The target, a phage tail protein from Actinomycetes (possibly a single domain of it): MPALATRKLGPGSLKLGETGSPREMASEVTKCTIEPSWKDEDPTPVLDGSEFYDEGRFEGTLSGEFMQEYSMKSLVAWTWENTGKELPFTFRPRNDNDMTITGKVIVRAVSVGGDVKTANTASFEWKISGGMPQMKAASGGSSGGSNV

The starting design, a 68-residue minibinder: SHEFRAKLTLDSRDPEELRKALERFLRMLRARYKYLLRTPASKRREEERKATESNIEAAEEVLKRMNS

Predicted structure:
């Protein structure tokens, strides 16, 4: 099938928002990086013999770049309307494998007039909330029904 | 203190580059998992351990598919 042979090889996809009304960003995002980060301290013993643990040590980010064409101003406006909201995301690093990563981010408004970008792009860097995102290898996700 | 960090970046042009990134990411996850096994159990730590183990399994499965 020519359609199967001409399937695009990335970039992947990035969706933001609840399942019923997600914002799809795949045609606009040129780079997307997930960087989980943990910093844990040793537990602190207290006088009653118990231990205090810092439960909030995950400090991950979801970052990337998207094209800043005139039609993309609605995406910028969307980030302004949603700034400060905690929204779920689904990230597929490549369309031709079945890995997805899901989690939540705190959206921050993206500025287009103040950023120094040379190729009509804007960048975002949002904090991941809710801990480590979940990675899945889809069980039946080979992209072809073709012979193997 | 203990720090665990790695990047997983979209690479639309080079499956081998994604493989390398995923391999580094898997190494970080395994180190995190070993660390979590050494910490006292709690509901939150057990959830983190299970989530980390699940992510290790998913990353391993994806790497297997890339090798086949």
């Amino acid at each position: 099938m020519p359609a199967l042979a001409t399937r695009k090889l990335g970039p992947g996809s990035l969706k933001l928002g609840e399942t019923g009304s997600p914002r799809e960003m795949a045609s606009e995002v040129t780079k997307c990086t997930i960087e989980p980060s943990w910093k844990d301290e040793d537990p602190t013993p207290v006088l009653d013999g118990s231990e205090f643990y810092d439960e909030g040590r995950f400090e991950g980010t979801l970052s990337g770049e998207f094209m800043q064409e005139y039609s993309m101003k609605s995406l910028v406006a969307w980030t302004w309307e949603n700034t400060g909201k905690e929204l779920p995301f689904t990230f597929r690093p490549r369309n031709d494998n079945d890995m997805t990563i899901t989690g939540k981010v705190i959206v921050r408004a993206v500025s287009v007039g103040g950023d120094v970008k040379t190729a009509n792009t804007a960048s975002f860097e949002w904090k991941i909330s809710g801990g480590m995102p979940q990675m899945k290898a889809a069980s039946g996700g080979s992209s072809g029904g073709s012979n193997v | 203190s203990h720090e665990f960090r790695a990047k997983l970046t979209l690479d639309s042009r080079d499956p081998e580059e994604l493989r390398k990134a995923l391999e580094r990411f898997l190494r970080m996850l395994r180190a995190r998992y070993k660390y979590l096994l050494r910490t006292p159990a709690s509901k939150r730590r057990e959830e983190e351990r299970k989530a980390t183990e699940s992510n290790i399994e998913a990353a391993e499965e994806v790497l297997k598919r890339m090798n086949s």

The site ran along an exposed strand of the target, where binder H2, F4, A6, L8 and L10 formed backbone hydrogen bonds with target D40, W38, P36, I34 and C32, respectively. At one end, binder L10 rested on target F91 and P93. At the other, binder R32 and R45 formed salt bridges with target D40, and binder R44 with target E55. The binder's two helices also placed F25, N55, A58 and V62 against a surface that included target M99, M132 and M135.

All structures and changes in binding described here were predicted by computation, and none was measured. Each variant carried mutations in the template, meaning the best binder design up to that point.

F4Y with L29V ranked worse than the starting design. Binder Y4 kept the backbone bond to target W38 but no longer packed against it, so the added hydroxyl may have fitted poorly. Binder L29 had only grazed target M132, and valine made no lasting contact.

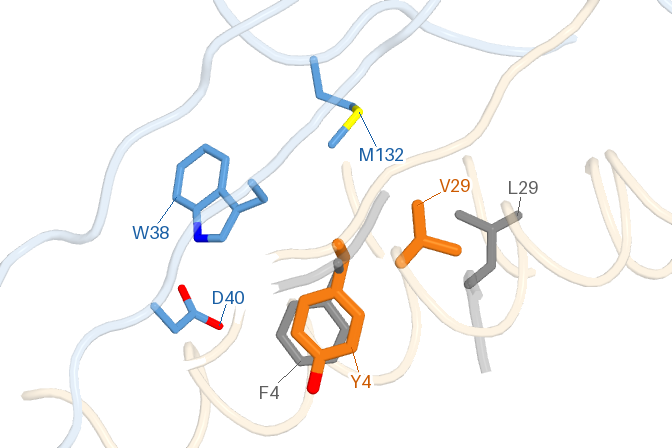
F4Y and L29V near target W38, D40 and M132, with old side chains in gray, new ones in orange and target residues in blue. Dashes in these pictures mark polar contacts in a single prediction; only those that persist from model to model count as bonds in the text.

The predicted effect of R5N, R13E and N55Y was strongly negative. The variant could not be placed reliably on the target. Binder R5 had formed a salt bridge with target E35, and binder N55 had hydrogen-bonded to the backbone of target P133 and M135, a job probably ill suited to a bulky tyrosine. Binder R13 had only brushed target R94.

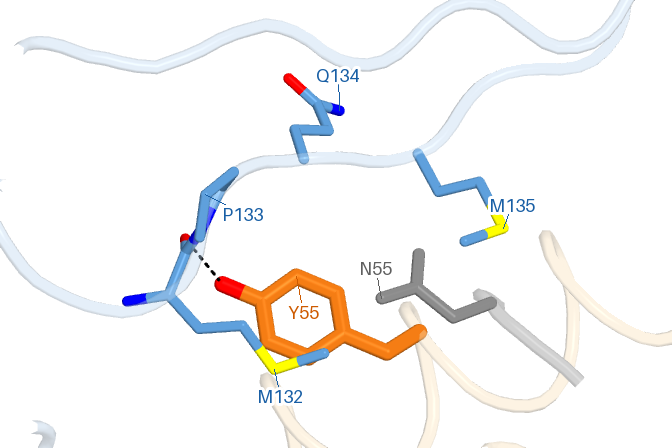
N55Y beside target M132, P133, Q134 and M135.

L10V, S12P and A58V together ranked better and became the template. Binder V10 kept the backbone bond to target C32 and the packing on target F91 and P93, while binder V58 stayed against target M135 and K136. Binder S12 had contacted target P11 and R94, whereas proline lay against target L9, G10 and T30. Valine favors strands and proline stiffens loops, which may have steadied this end of the binder, although no mutation was tested separately.

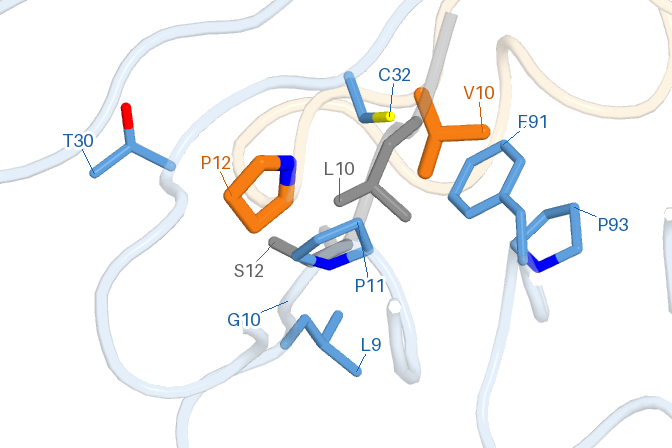
L10V and S12P among target L9, G10, P11, T30, C32, F91 and P93.

A variant with R5Y, A6S and D11E underperformed by a wide margin in silico. Tyrosine gave up binder R5's salt bridge to target E35 and hydrogen bond to target S37, and binder E11 scarcely met target K31, where aspartate had packed. Binder position 6 touched the target only lightly before and after. Binder H2 also lost its backbone bond to target D40, suggesting a looser strand pairing.

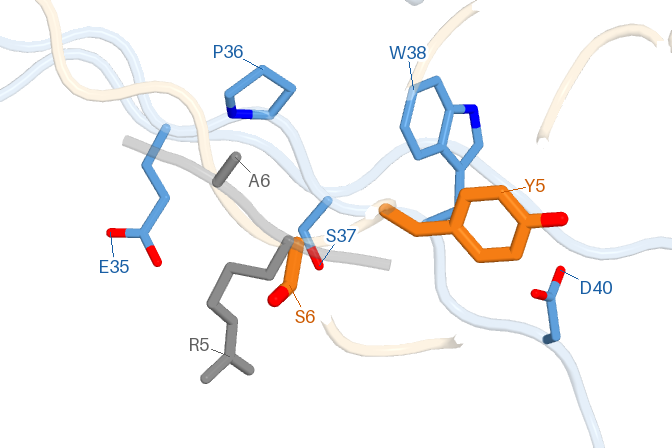
R5Y and A6S opposite target E35, P36, S37, W38 and D40.

E3Y with R19K outperformed the template in silico, and both mutations were carried forward. Binder Y3 lay against target K39 as glutamate had, perhaps offering a broader surface to the lysine's hydrocarbon stem. Binder position 19 had no persistent target contact either way. Nearby, binder A6 recovered its backbone bond to target P36, while binder R5 stopped packing against target E35.

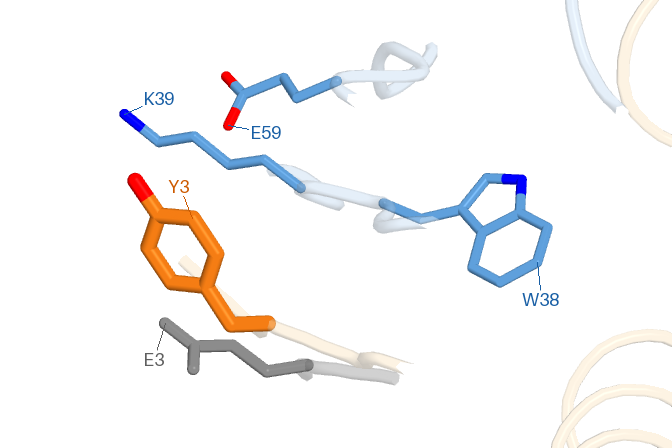
E3Y with target W38, K39 and E59.

Combining A6V, T39S and S54D had a large negative predicted effect. Binder V6 lacked alanine's backbone bond to target P36, and binder R45 lost its salt bridge to target D40. T39S removed a faint contact with target Y53, while binder position 54 stayed off the interface. A branched side chain may have disturbed the middle of the paired strand.

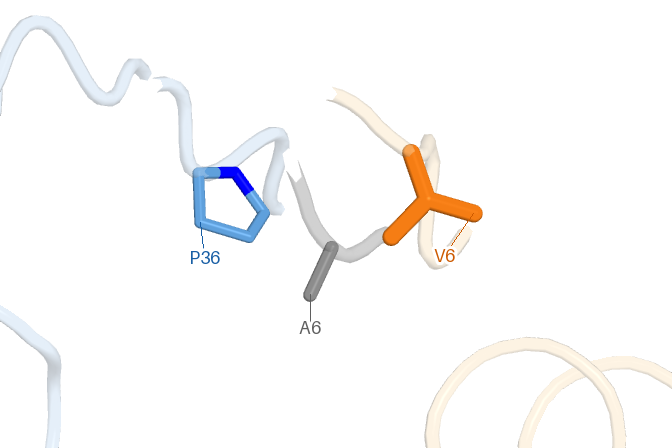
A6V next to target P36.

H2R, A6V and T39S ranked worse. Binder R2 preserved the backbone bond to target D40, an interaction that needs no particular side chain, and binder S39 still skimmed target Y53. The clearest loss was again the bond between binder position 6 and target P36.

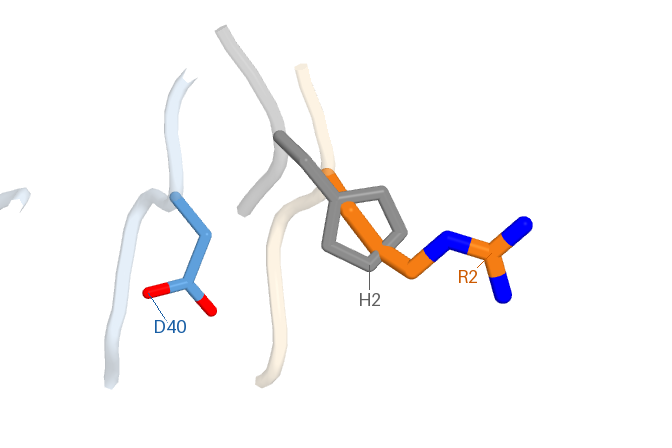
H2R next to target D40.

With just H2R and A6V, the predicted effect was negative, so T39S was not needed for a drop. This time binder R2 and V6 kept their backbone bonds to target D40 and P36, and contacts were gained elsewhere. The contacts did not account for the result.

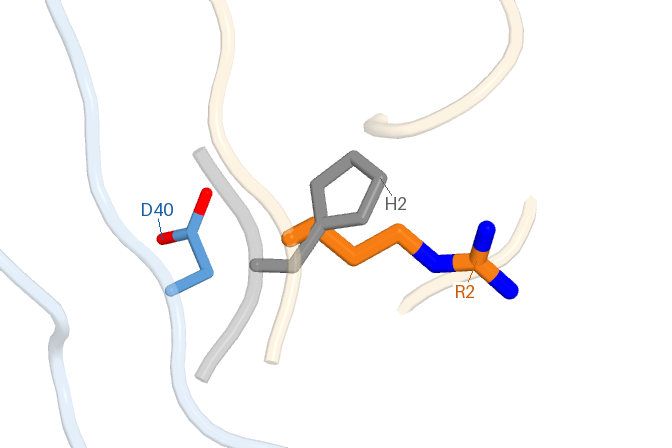
The H2R mutation and target D40.

A6V paired with A51V underperformed in silico. Binder V6 held the bond to target P36, and binder V51 packed against target M132, which alanine had hardly reached. Every variant containing A6V had fallen behind the template, suggesting a cost to valine there, although it was never tried alone and a broken backbone bond could not be the general cause.

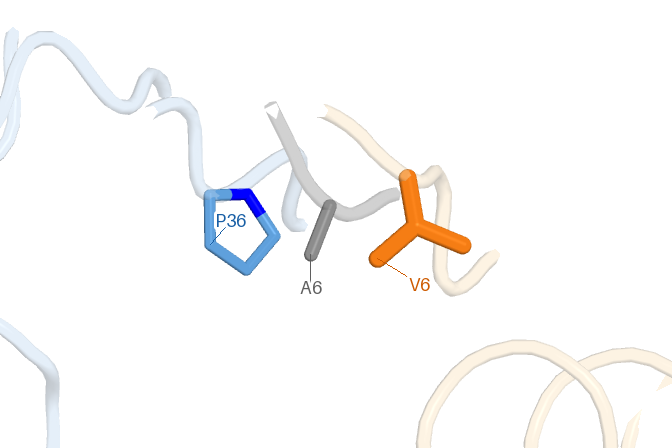
A6V opposite target P36.

S1H, A6F and P12D ranked far worse. No dependable model of the complex emerged. In the template, binder S1 had contacted target K39 and D42, binder A6 had paired with target P36, and binder P12 had rested on target P11. Phenylalanine may have crowded the middle of the strand, but both ends had changed too.

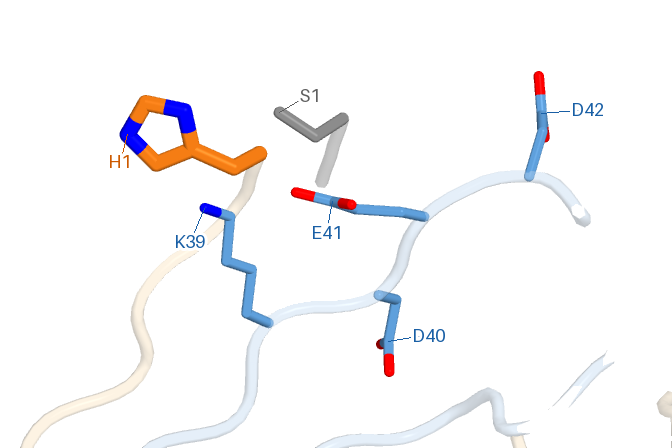
S1H near target K39, D40, E41 and D42.

For R5Y, L22A and R65K, the predicted effect was sharply negative. The binder's position on the target became uncertain. Binder L22 had packed against target M99, and alanine plausibly left a hydrophobic gap. Binder R65 had hydrogen-bonded to the backbone of target A138, which lysine might reach less easily, whereas binder R5 had made only glancing contacts in this template.

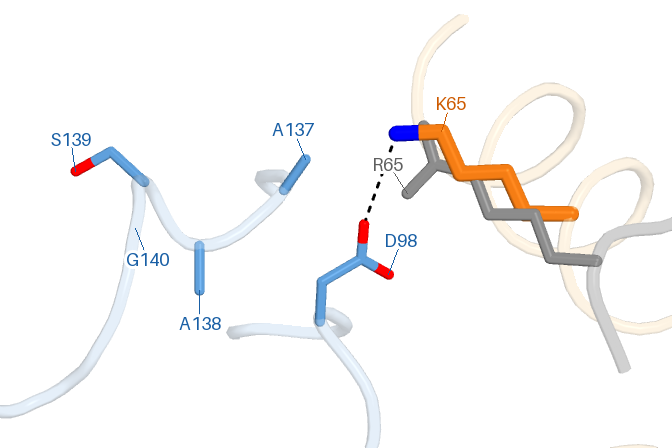
R65K near target D98, A137, A138, S139 and G140.

The variant carrying H2E, P12L and R32K greatly underperformed in silico. Binder L12 added packing on target V29 and T30 and a backbone bond to the latter, but binder K32 lost arginine's salt bridge to target D40. Binder E2 kept its backbone bond to that same aspartate while bringing a negative charge close. Poorer charge matching may have outweighed the extra loop contacts.

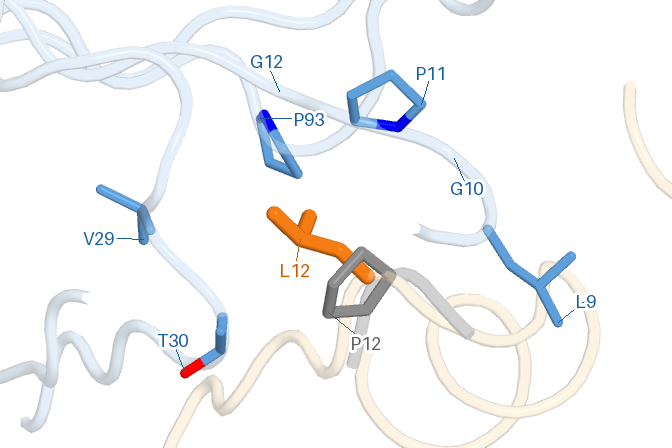
P12L among target L9, G10, P11, G12, V29, T30 and P93.

Y3D, A6W and A59L ranked much worse. Binder D3 lost tyrosine's packing on target K39, as did binder S1 its own. Binder W6 retained the backbone bond to target P36, and binder L59 gained packing on target M135. Uncovering the lysine or straining the strand with tryptophan could each have contributed.

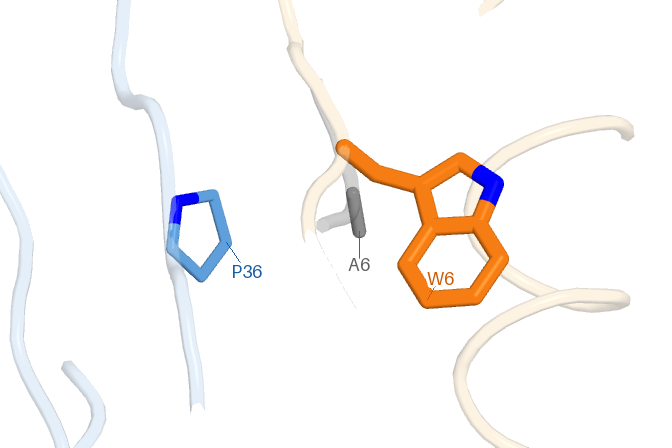
A6W beside target P36.

R32H with V62A ranked about level with the template, which was retained. Binder H32 still packed against target W38 but had no salt bridge to target D40, and binder A62 still reached target M99. That salt bridge therefore seemed dispensable here, making its loss an unlikely sole explanation for the earlier R32K variant.

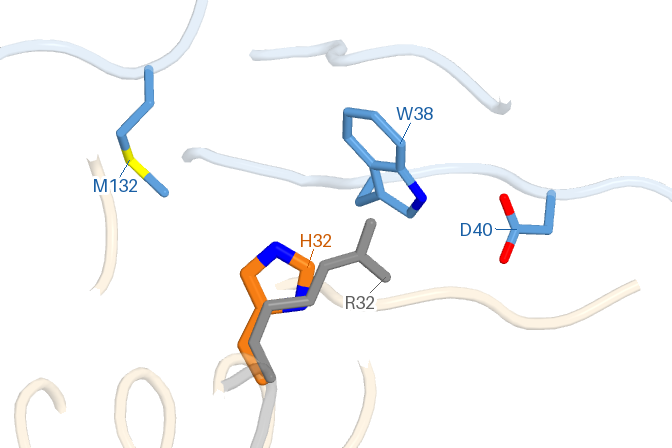
R32H with target W38, D40 and M132.

The predicted effect of Y35K and R45Y was roughly neutral, and neither was carried forward. Binder K35 formed a salt bridge with target D40, where tyrosine had packed. Binder Y45 replaced arginine's salt bridge with a hydrogen bond to the same aspartate and also lay against target E55. The two positions appeared to have traded roles, keeping a positive charge nearby.

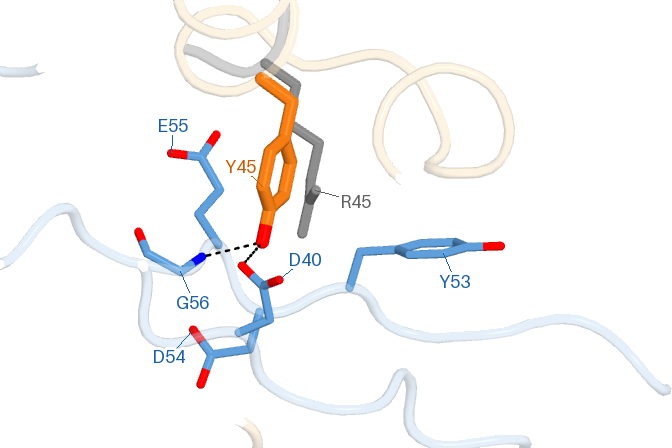
R45Y among target D40, Y53, D54, E55 and G56.

V10M and V62M together ranked worse. Binder M10 kept valine's contacts with target C32, F91 and P93, and binder M62 reached target N97 as well as M99. However, binder A6 lost its bond to target P36 and binder R45 its salt bridge to target D40. The longer side chains may have shifted the binder slightly.

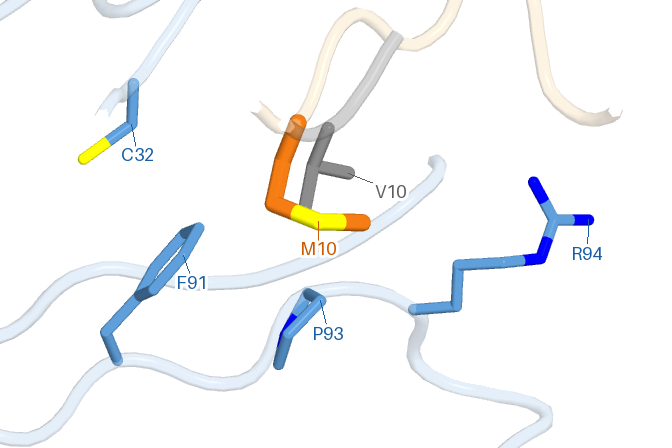
V10M near target C32, F91, P93 and R94.

V10T, L29M and N55D underperformed heavily in silico. The modelling gave no trustworthy placement for this variant. Threonine would bring a hydroxyl to the nonpolar patch at target F91 and P93, and aspartate lacks the amide with which binder N55 could donate hydrogen bonds to the target backbone. Either might have been costly, while binder L29 had been only marginally in contact with target M132.

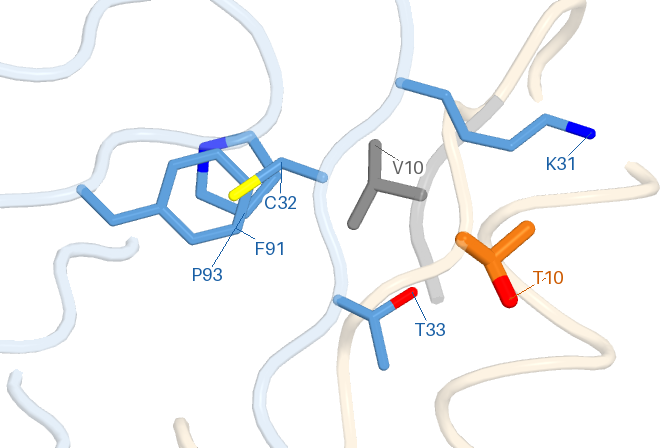
V10T laid onto the template's pose, with target K31, C32, T33, F91 and P93.

L18Q with R44A had a negative predicted effect. Binder Q18 exchanged leucine's packing on target P93 and R94 for a hydrogen bond to target N95. Binder A44 lost arginine's salt bridge to target E55 and its hydrogen bond to the backbone of target G56. The new polar contact apparently did not make up for losses at both ends of the site.

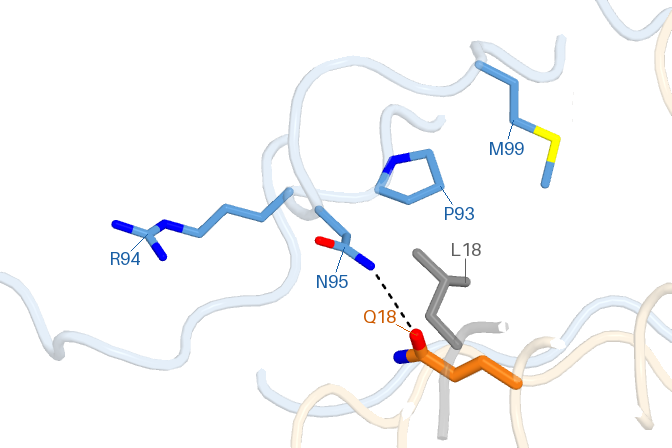
L18Q beside target P93, R94, N95 and M99.

L8E and E48R ranked far worse. No bound arrangement was predicted with confidence. Binder L8 had paired with target I34, and glutamate would probably bury a charge in hydrophobic surroundings. Binder E48 had packed against and hydrogen-bonded to target W38, and an arginine side chain cannot accept a bond from the indole NH.

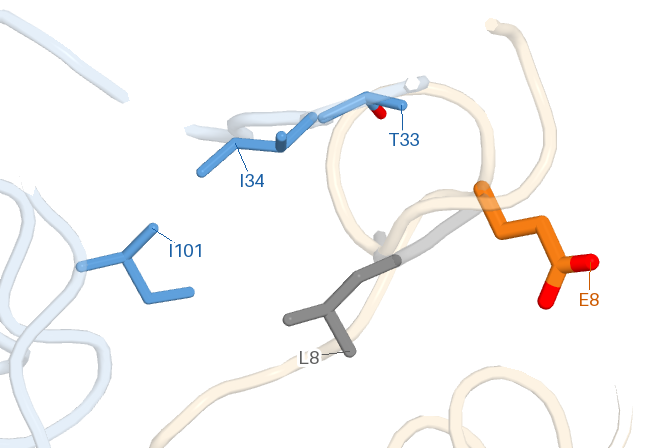
L8E laid onto the template's pose, with target T33, I34 and I101.

The best design overall carried E3Y, L10V, S12P, R19K and A58V. It ranked better than the starting design, and its interface was predicted with confidence.

Its sequence: SHYFRAKLTVDPRDPEELKKALERFLRMLRARYKYLLRTPASKRREEERKATESNIEVAEEVLKRMNS

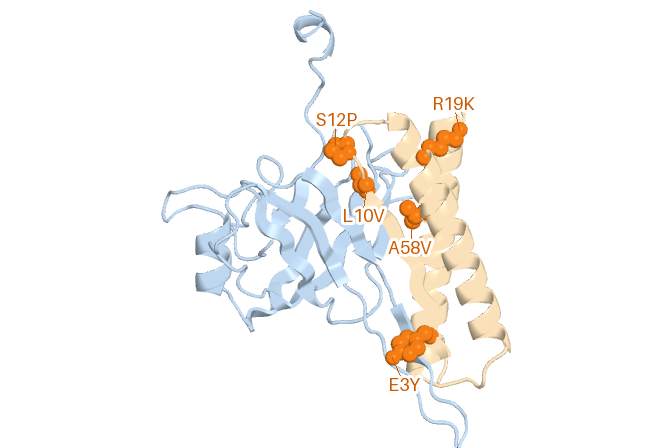
The whole final complex, with the target in pale blue, the binder in pale orange and side chains that differ from the start as orange spheres.

The predictions favored a binder whose positions 2, 4, 6, 8 and 10 paired through the backbone with the target strand from D40 to C32. The preferred binder side chains were aromatic Y3 against target K39, F4 against target W38, small A6 opposite target P36, hydrophobic L8 opposite target I34, and compact V10 on target F91 and P93, followed by a loop proline at 12. On the helices, they favored nonpolar binder residues at 18, 22, 25 and 58 to cover target P93, M99, M132 and M135, and an amide at binder position 55 to bond with the target backbone. Acidic target D40 and E55 were best met by nearby positive charge, as from binder R44 and R45, although the partners of target D40 could be rearranged with little predicted change.

The predictions disfavored variants that enlarged binder A6, put polar or charged residues at binder positions 8, 10 or 18, replaced binder E48 or N55, or cut binder L22 or R44 back to alanine. Because mutations always came in combination, each of these preferences remained an inference, with the small residue at position 6 having the most repeated support.